Mutating a minibinder against an HI0074 family subunit

The target is the HI0074 family nucleotidyltransferase substrate-binding subunit from Eubacteriales.

Target sequence: MQAYQENPAKIIRDGVIQRFEFTCELAWKTTREFLLGQGFTELNSPKATMRKAFSYGLIDDEQAWIALLNARSQTSHIYDDATAQEIYSQIESEFVSLFDNLIEQLKRG

Starting binder sequence: MSEEEEEEIERRRRRAEPLLDLLEFFLEQILAFFGGNPGPAERQLREIAEYLREIDEDDERRRRQ

Every structure and binding effect described here is inferred by computation rather than observed.

The first candidate is L20I, in the binder's first helix, where the leucine rests against target T30, I103 and L106. As far as predicted binding goes, the mutation is detrimental, and the starting design remains the incumbent. Isoleucine keeps T30 and L106 but loses I103, probably because it branches closer to the backbone.

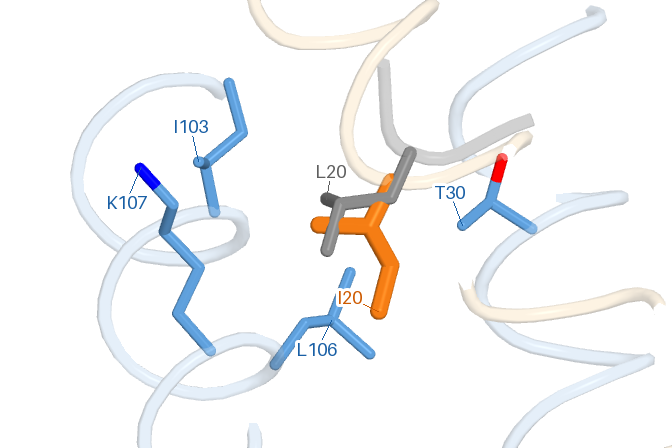
L20I beside target T30, I103, L106 and K107, with the old side chain gray, the new one orange and target residues blue. The close-ups each come from a single predicted structure, whose polar contacts are dashed; the text counts only contacts that most of the models share.

G39E changes a loop glycine that only grazes target R19. If tested, it should come out about level with the incumbent, which stays. The glutamate makes a backbone hydrogen bond with R19, but no salt bridge appears.

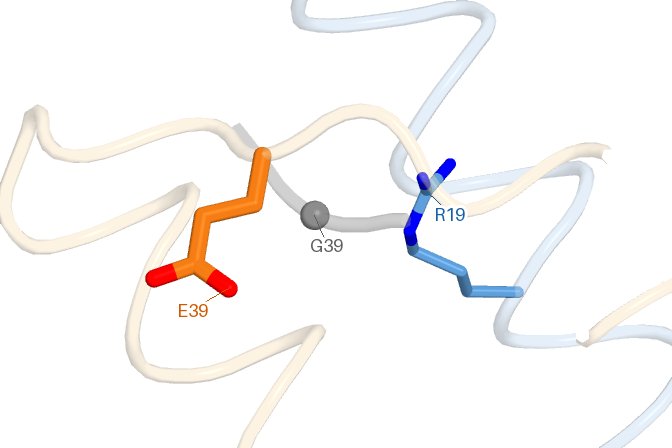
G39E beside target R19.

In L19V/Q29K/F34N, the original leucine contacts target T30, the glutamine brushes R19, and the phenylalanine sits among V16, Y88, I91 and E92. Computed target engagement falls sharply. No reliable bound arrangement emerges, so the cause is uncertain, though a polar amide seems ill suited to the ring's largely hydrophobic site.

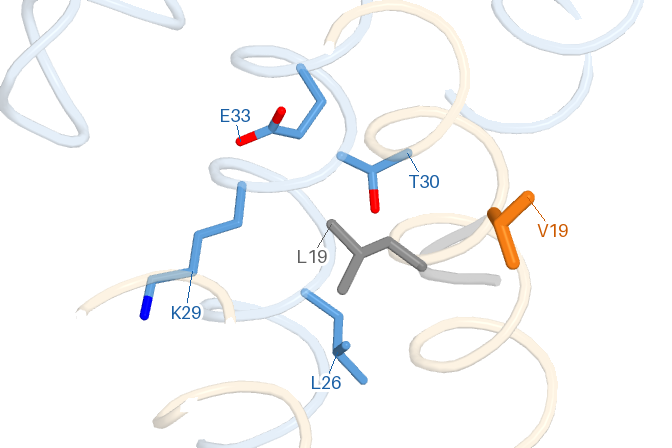
L19V laid onto the incumbent's pose, near target L26, K29, T30 and E33.

D59Q replaces a second-helix aspartate that pairs with target R32 while lying near the like-charged E33. The variant shows greatly reduced predicted binding. Glutamine merely skims target L36, suggesting that the salt bridge is worth much more than any relief from repulsion.

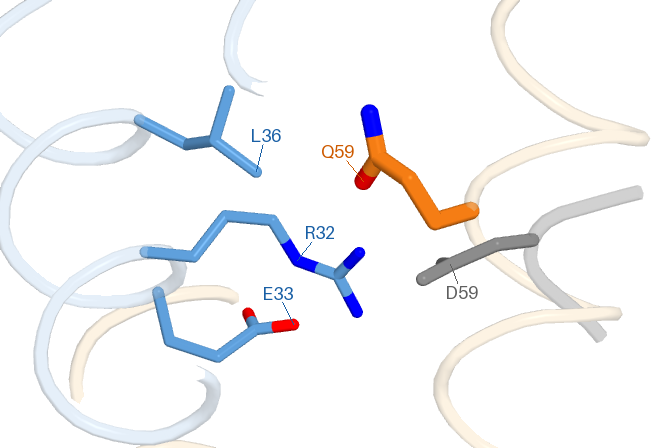
D59Q with target R32, E33 and L36.

L20E/A49L/L52Q alters the leucine against target T30, I103 and L106, plus two second-helix residues, an alanine on target F22 and a leucine on E25 and L26. This candidate is expected to bind far more loosely. It cannot be placed with confidence, but burying a charge at binder position 20 is one plausible problem.

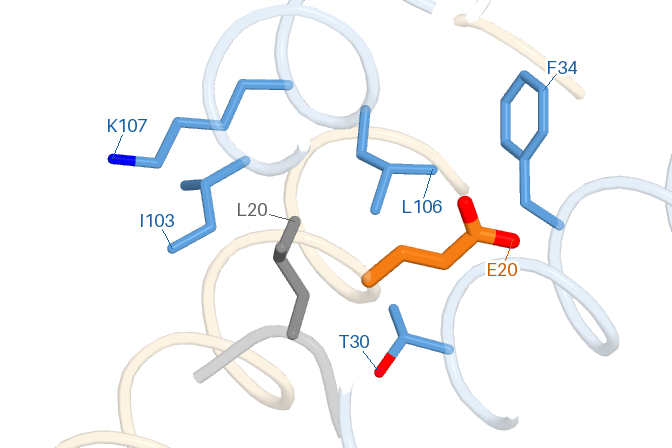
L20E superimposed on the incumbent's pose, near target T30, F34, I103 and L106.

I30T changes a first-helix isoleucine lying against target R19 and F20. For modelled binding, it is harmful. Threonine only brushes target R19 and T23, and is probably too small and polar to fill the space.

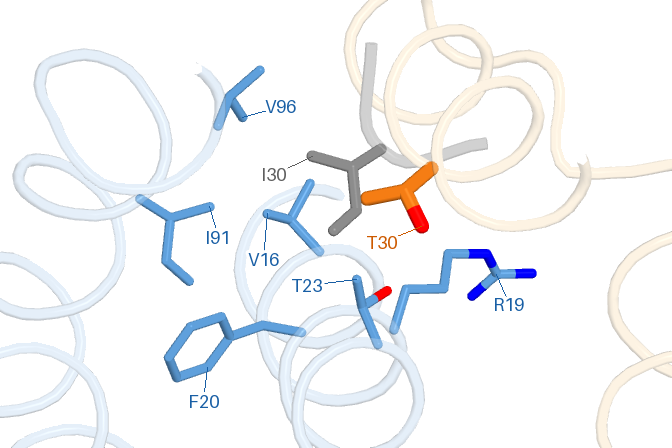
I30T among target V16, R19, F20 and T23.

R13L replaces an arginine that hydrogen-bonds to the backbone of target G37. In a test, it would be expected to fall behind the incumbent. Leucine cannot donate that bond and finds no lasting contact, which likely explains the loss.

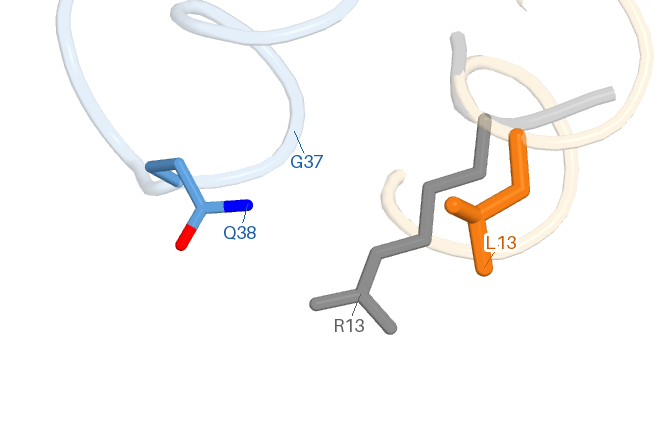
R13L near target G37 and Q38.

F26M exchanges a ring in the first helix that lies across target R19, F22 and L26. Predicted engagement improves greatly, and this candidate becomes the incumbent. Methionine keeps those partners and adds target T23, while binder R12 and L19 settle against target E33. A flexible hydrophobic chain may follow this helical surface better than a rigid ring.

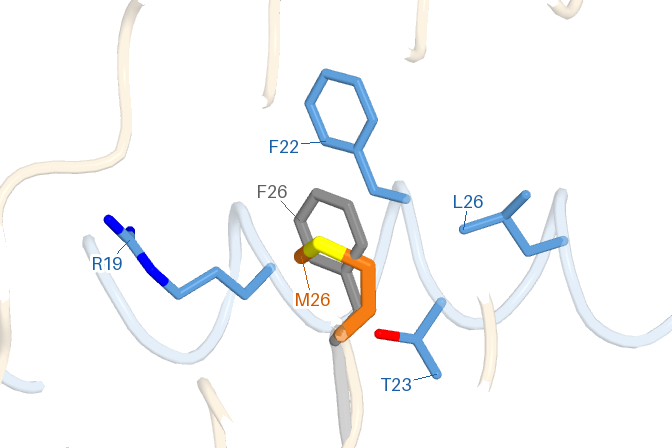
F26M against target R19, F22, T23 and L26.

With M26 in place, L20I/L22T/F33W changes the leucine on target T30, I103, L106 and K107, another on L26, and a phenylalanine on I12, G15, V16 and R19. The variant shows weaker computed binding. Isoleucine again loses target I103, threonine keeps L26, and tryptophan trades V16 for I11. L20I was unfavorable alone and may well contribute here.

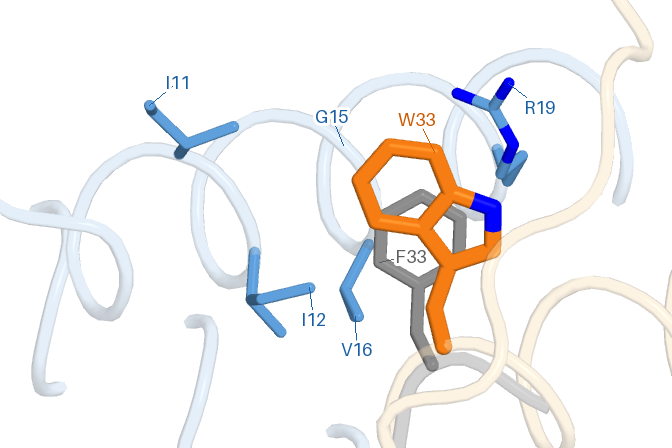
F33W beside target I11, I12, G15, V16 and R19.

L23F/I30L/P38V alters a leucine on target T23, L26, A27 and I103, the isoleucine on R19, F20 and T23, and a loop proline without a regular partner. It is predicted to bind more loosely. The phenylalanine adds target F99, L102 and L106, the new leucine reaches V16, I91 and F99, and valine stays unengaged. Binder L20 and L27 lose target I103 and V96 respectively, so the added packing may displace its neighbors.

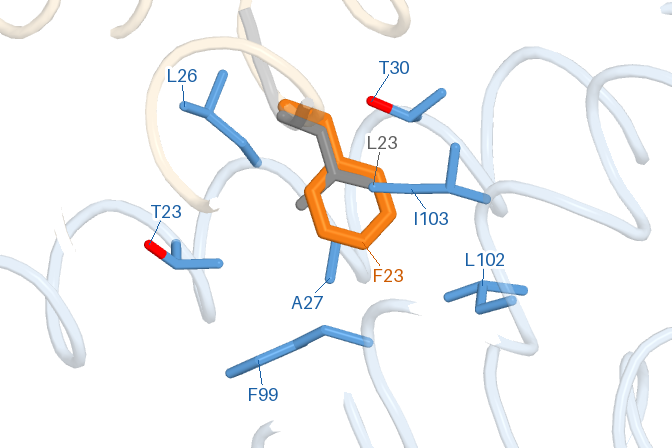
L23F among target T23, L26, A27, F99, L102 and I103.

I30L/F33A/P38V repeats the isoleucine and proline mutations while removing the ring that covers target I12, G15, V16 and R19. In terms of predicted binding, the combination is beneficial, and it becomes the incumbent, retaining M26. Binder L30 contacts target V16, R19, F20, I91 and F99, the alanine keeps V16, and valine now reaches I12 and G15. Removing the ring may let the loop approach, though no mutation can be credited alone.

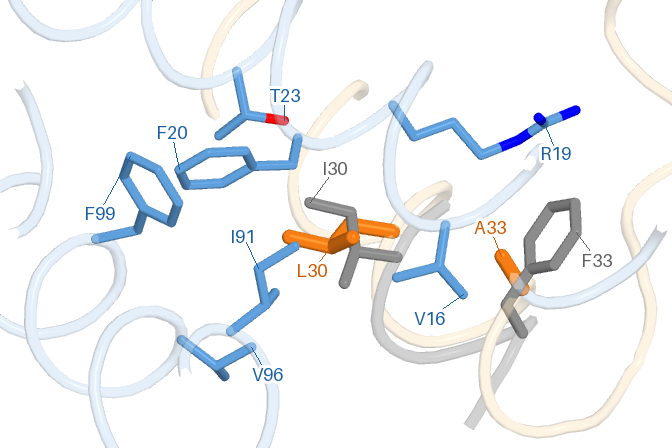
I30L and F33A with target V16, R19, F20, I91 and F99.

L23F/F34G/L45V changes the leucine over target L26 and A27, the ring among V16, Y88, I91 and E92, and a second-helix leucine on Q18 and F22. If tested, it should trail the new incumbent. Binder F23 extends its reach as before, but glycine hardly meets the target and valine loses target Q18. Emptying the aromatic site is a likely cost.

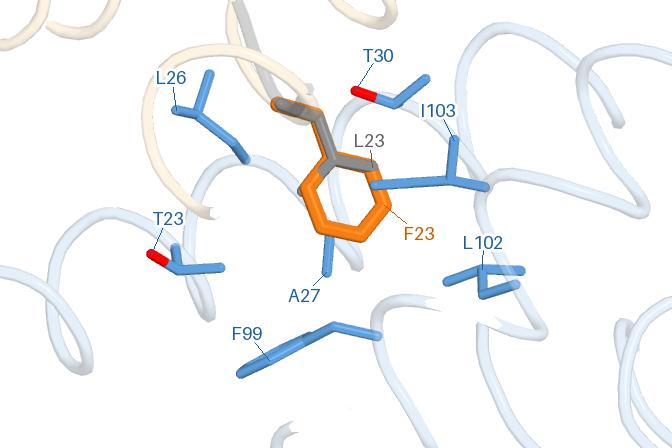
L23F near target L26, A27, T30, F99 and I103.

E10A/D21E/L23F combines that same leucine mutation with changes at two acidic positions lacking stable target contacts. Modelled engagement is comparable to the incumbent's, and nothing is carried forward. The ring again adds target F99, L102 and L106, so it seems tolerated here, though its extra contacts bring no evident gain.

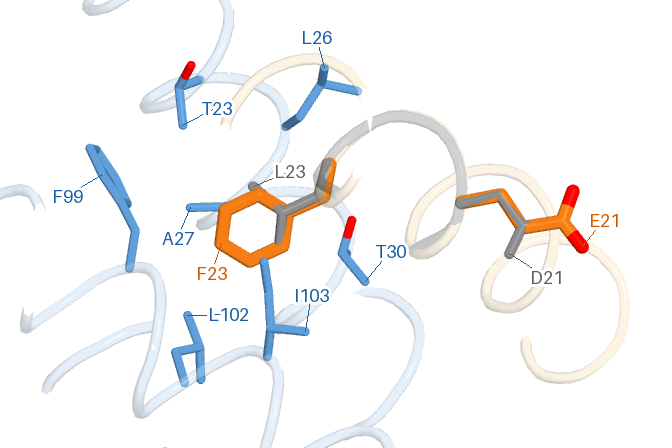
L23F and D21E with target T23, L26, F99, L102 and I103.

E3P changes a glutamate near the binder's amino terminus, away from the target. The variant shows essentially unchanged predicted binding and is not kept. Proline makes no contact either, and binder V38 slips off target I12 at no apparent cost.

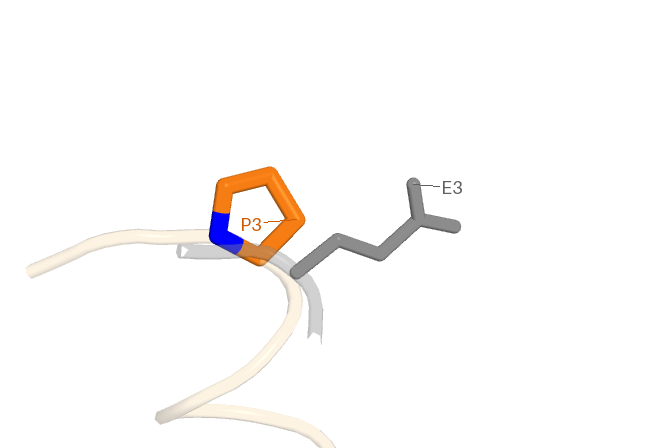
E3P, with no target residue near enough to draw.

L30F enlarges the leucine seated among target V16, R19, F20, I91 and F99. It is expected to bind less tightly. The ring adds target T23 and V96, but binder L23 and M26 both lose T23, which suggests crowding.

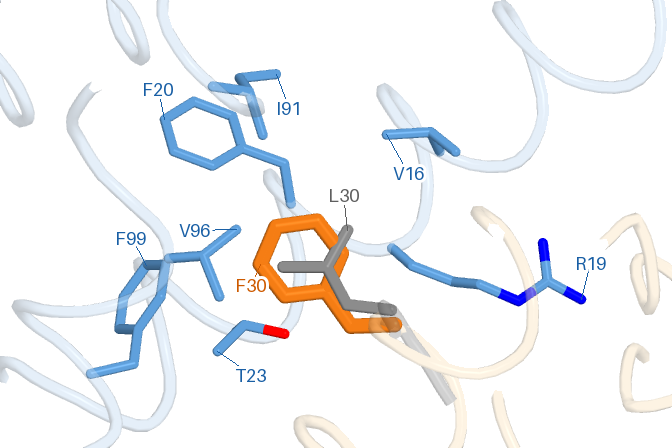
L30F among target V16, F20, T23, I91, V96 and F99.

R12N/L19Q/E24T replaces an arginine salt-bridged to target E33, a leucine on T30 and E33, and a glutamate paired with K107. For computed binding, this is strongly detrimental. Both salt bridges disappear, and a new hydrogen bond from glutamine to the backbone of target T30 apparently cannot compensate.

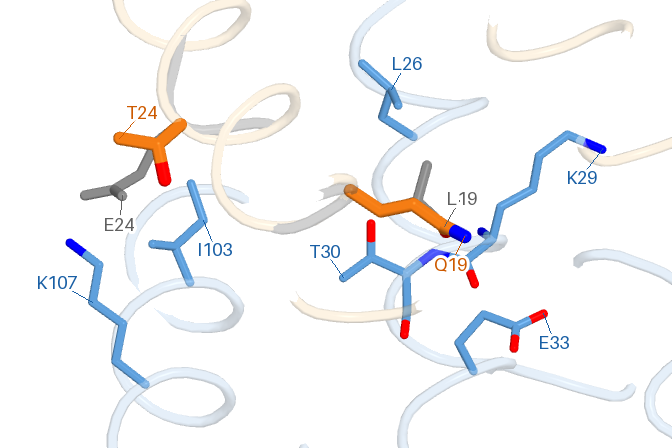
L19Q and E24T with target T30, E33, I103 and K107.

R15N/L27Y/Q29E alters another arginine paired with target E33, a leucine on F99, D100 and I103, and a glutamine on R19. On testing, it should come out behind the incumbent. Asparagine hydrogen-bonds to target E33, tyrosine adds V96, and glutamate pairs with R19. The lost arginine charge or the tyrosine's bulk may outweigh those gains.

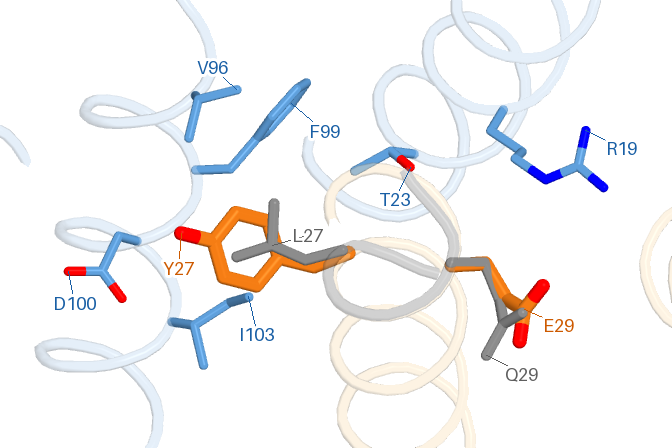
L27Y and Q29E with target R19, V96, F99, D100 and I103.

E24T/Q29R/L31F changes the glutamate paired with target K107, the glutamine on R19 and a leucine on V96. Predicted engagement is about the same, so the incumbent stands. Arginine and phenylalanine keep their predecessors' partners, while threonine gives up the salt bridge, which is either dispensable or offset by the other mutations.

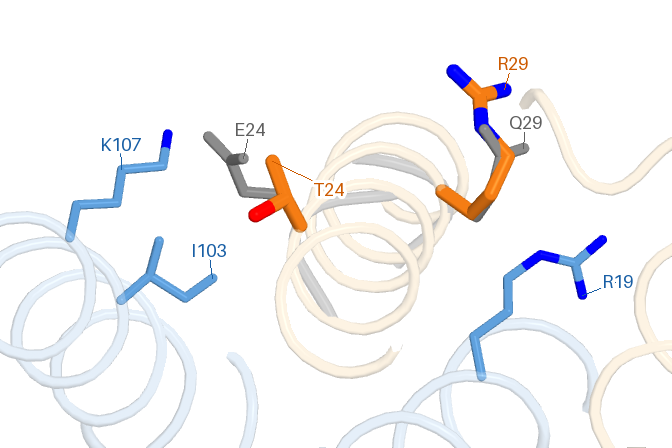
E24T and Q29R with target R19, I103 and K107.

R12I/L22W/A33W replaces the arginine on target E33 and L36, the leucine on L26 and the alanine on V16. The variant shows much weaker modelled binding. Isoleucine keeps the packing without the salt bridge, binder W22 stays on target L26, and binder W33 meets target I12, G15 and R19. Binder I9 and R13 also lose target G37, so lost charge and added bulk may together unseat the helix.

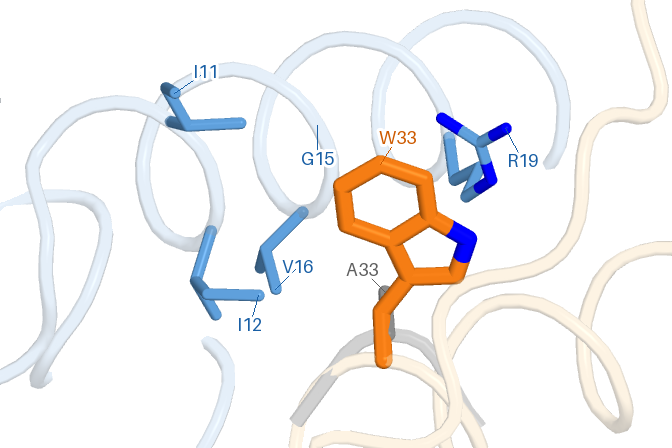
A33W near target I11, I12, G15, V16 and R19.

The best design overall is F26M/I30L/F33A/P38V, which has a confidently modelled interface and is predicted to bind far better than the starting design.

Final sequence: MSEEEEEEIERRRRRAEPLLDLLEFMLEQLLAAFGGNVGPAERQLREIAEYLREIDEDDERRRRQ

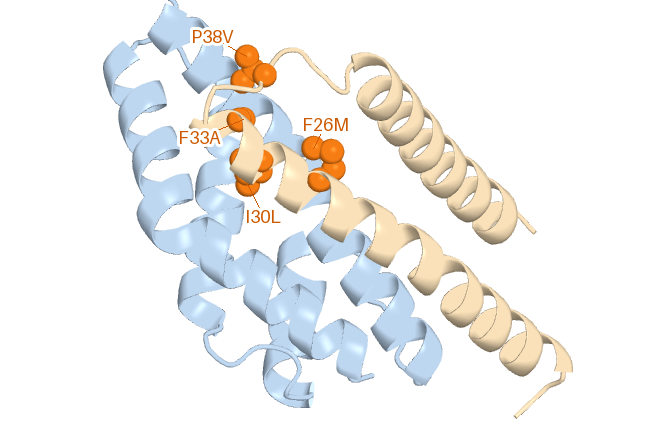
The final complex, with the target pale blue, the binder pale orange and the side chains of F26M/I30L/F33A/P38V as orange spheres.

Against this target, the predictions favor a hydrophobic first-helix face whose side chains fit without crowding. On the binder, that means leucine at 20, flexible methionine at 26, and leucine at 30, best seen alongside a small alanine at 33 and valine at 38. Keeping binder F34 and the second-helix packing from L45, A49 and L52 also looks favorable, though that evidence comes only from combined mutations.

Around this core, the predictions favor binder D59 paired with target R32, binder R13 bonded to the backbone of target G37, and probably binder R12 and R15 beside target E33. They disfavor removing those polar partners, placing isoleucine at 20, and putting either threonine or phenylalanine at 30. Tryptophan at 33 is also suspect, and extra contacts from a larger side chain are not enough to improve predicted binding.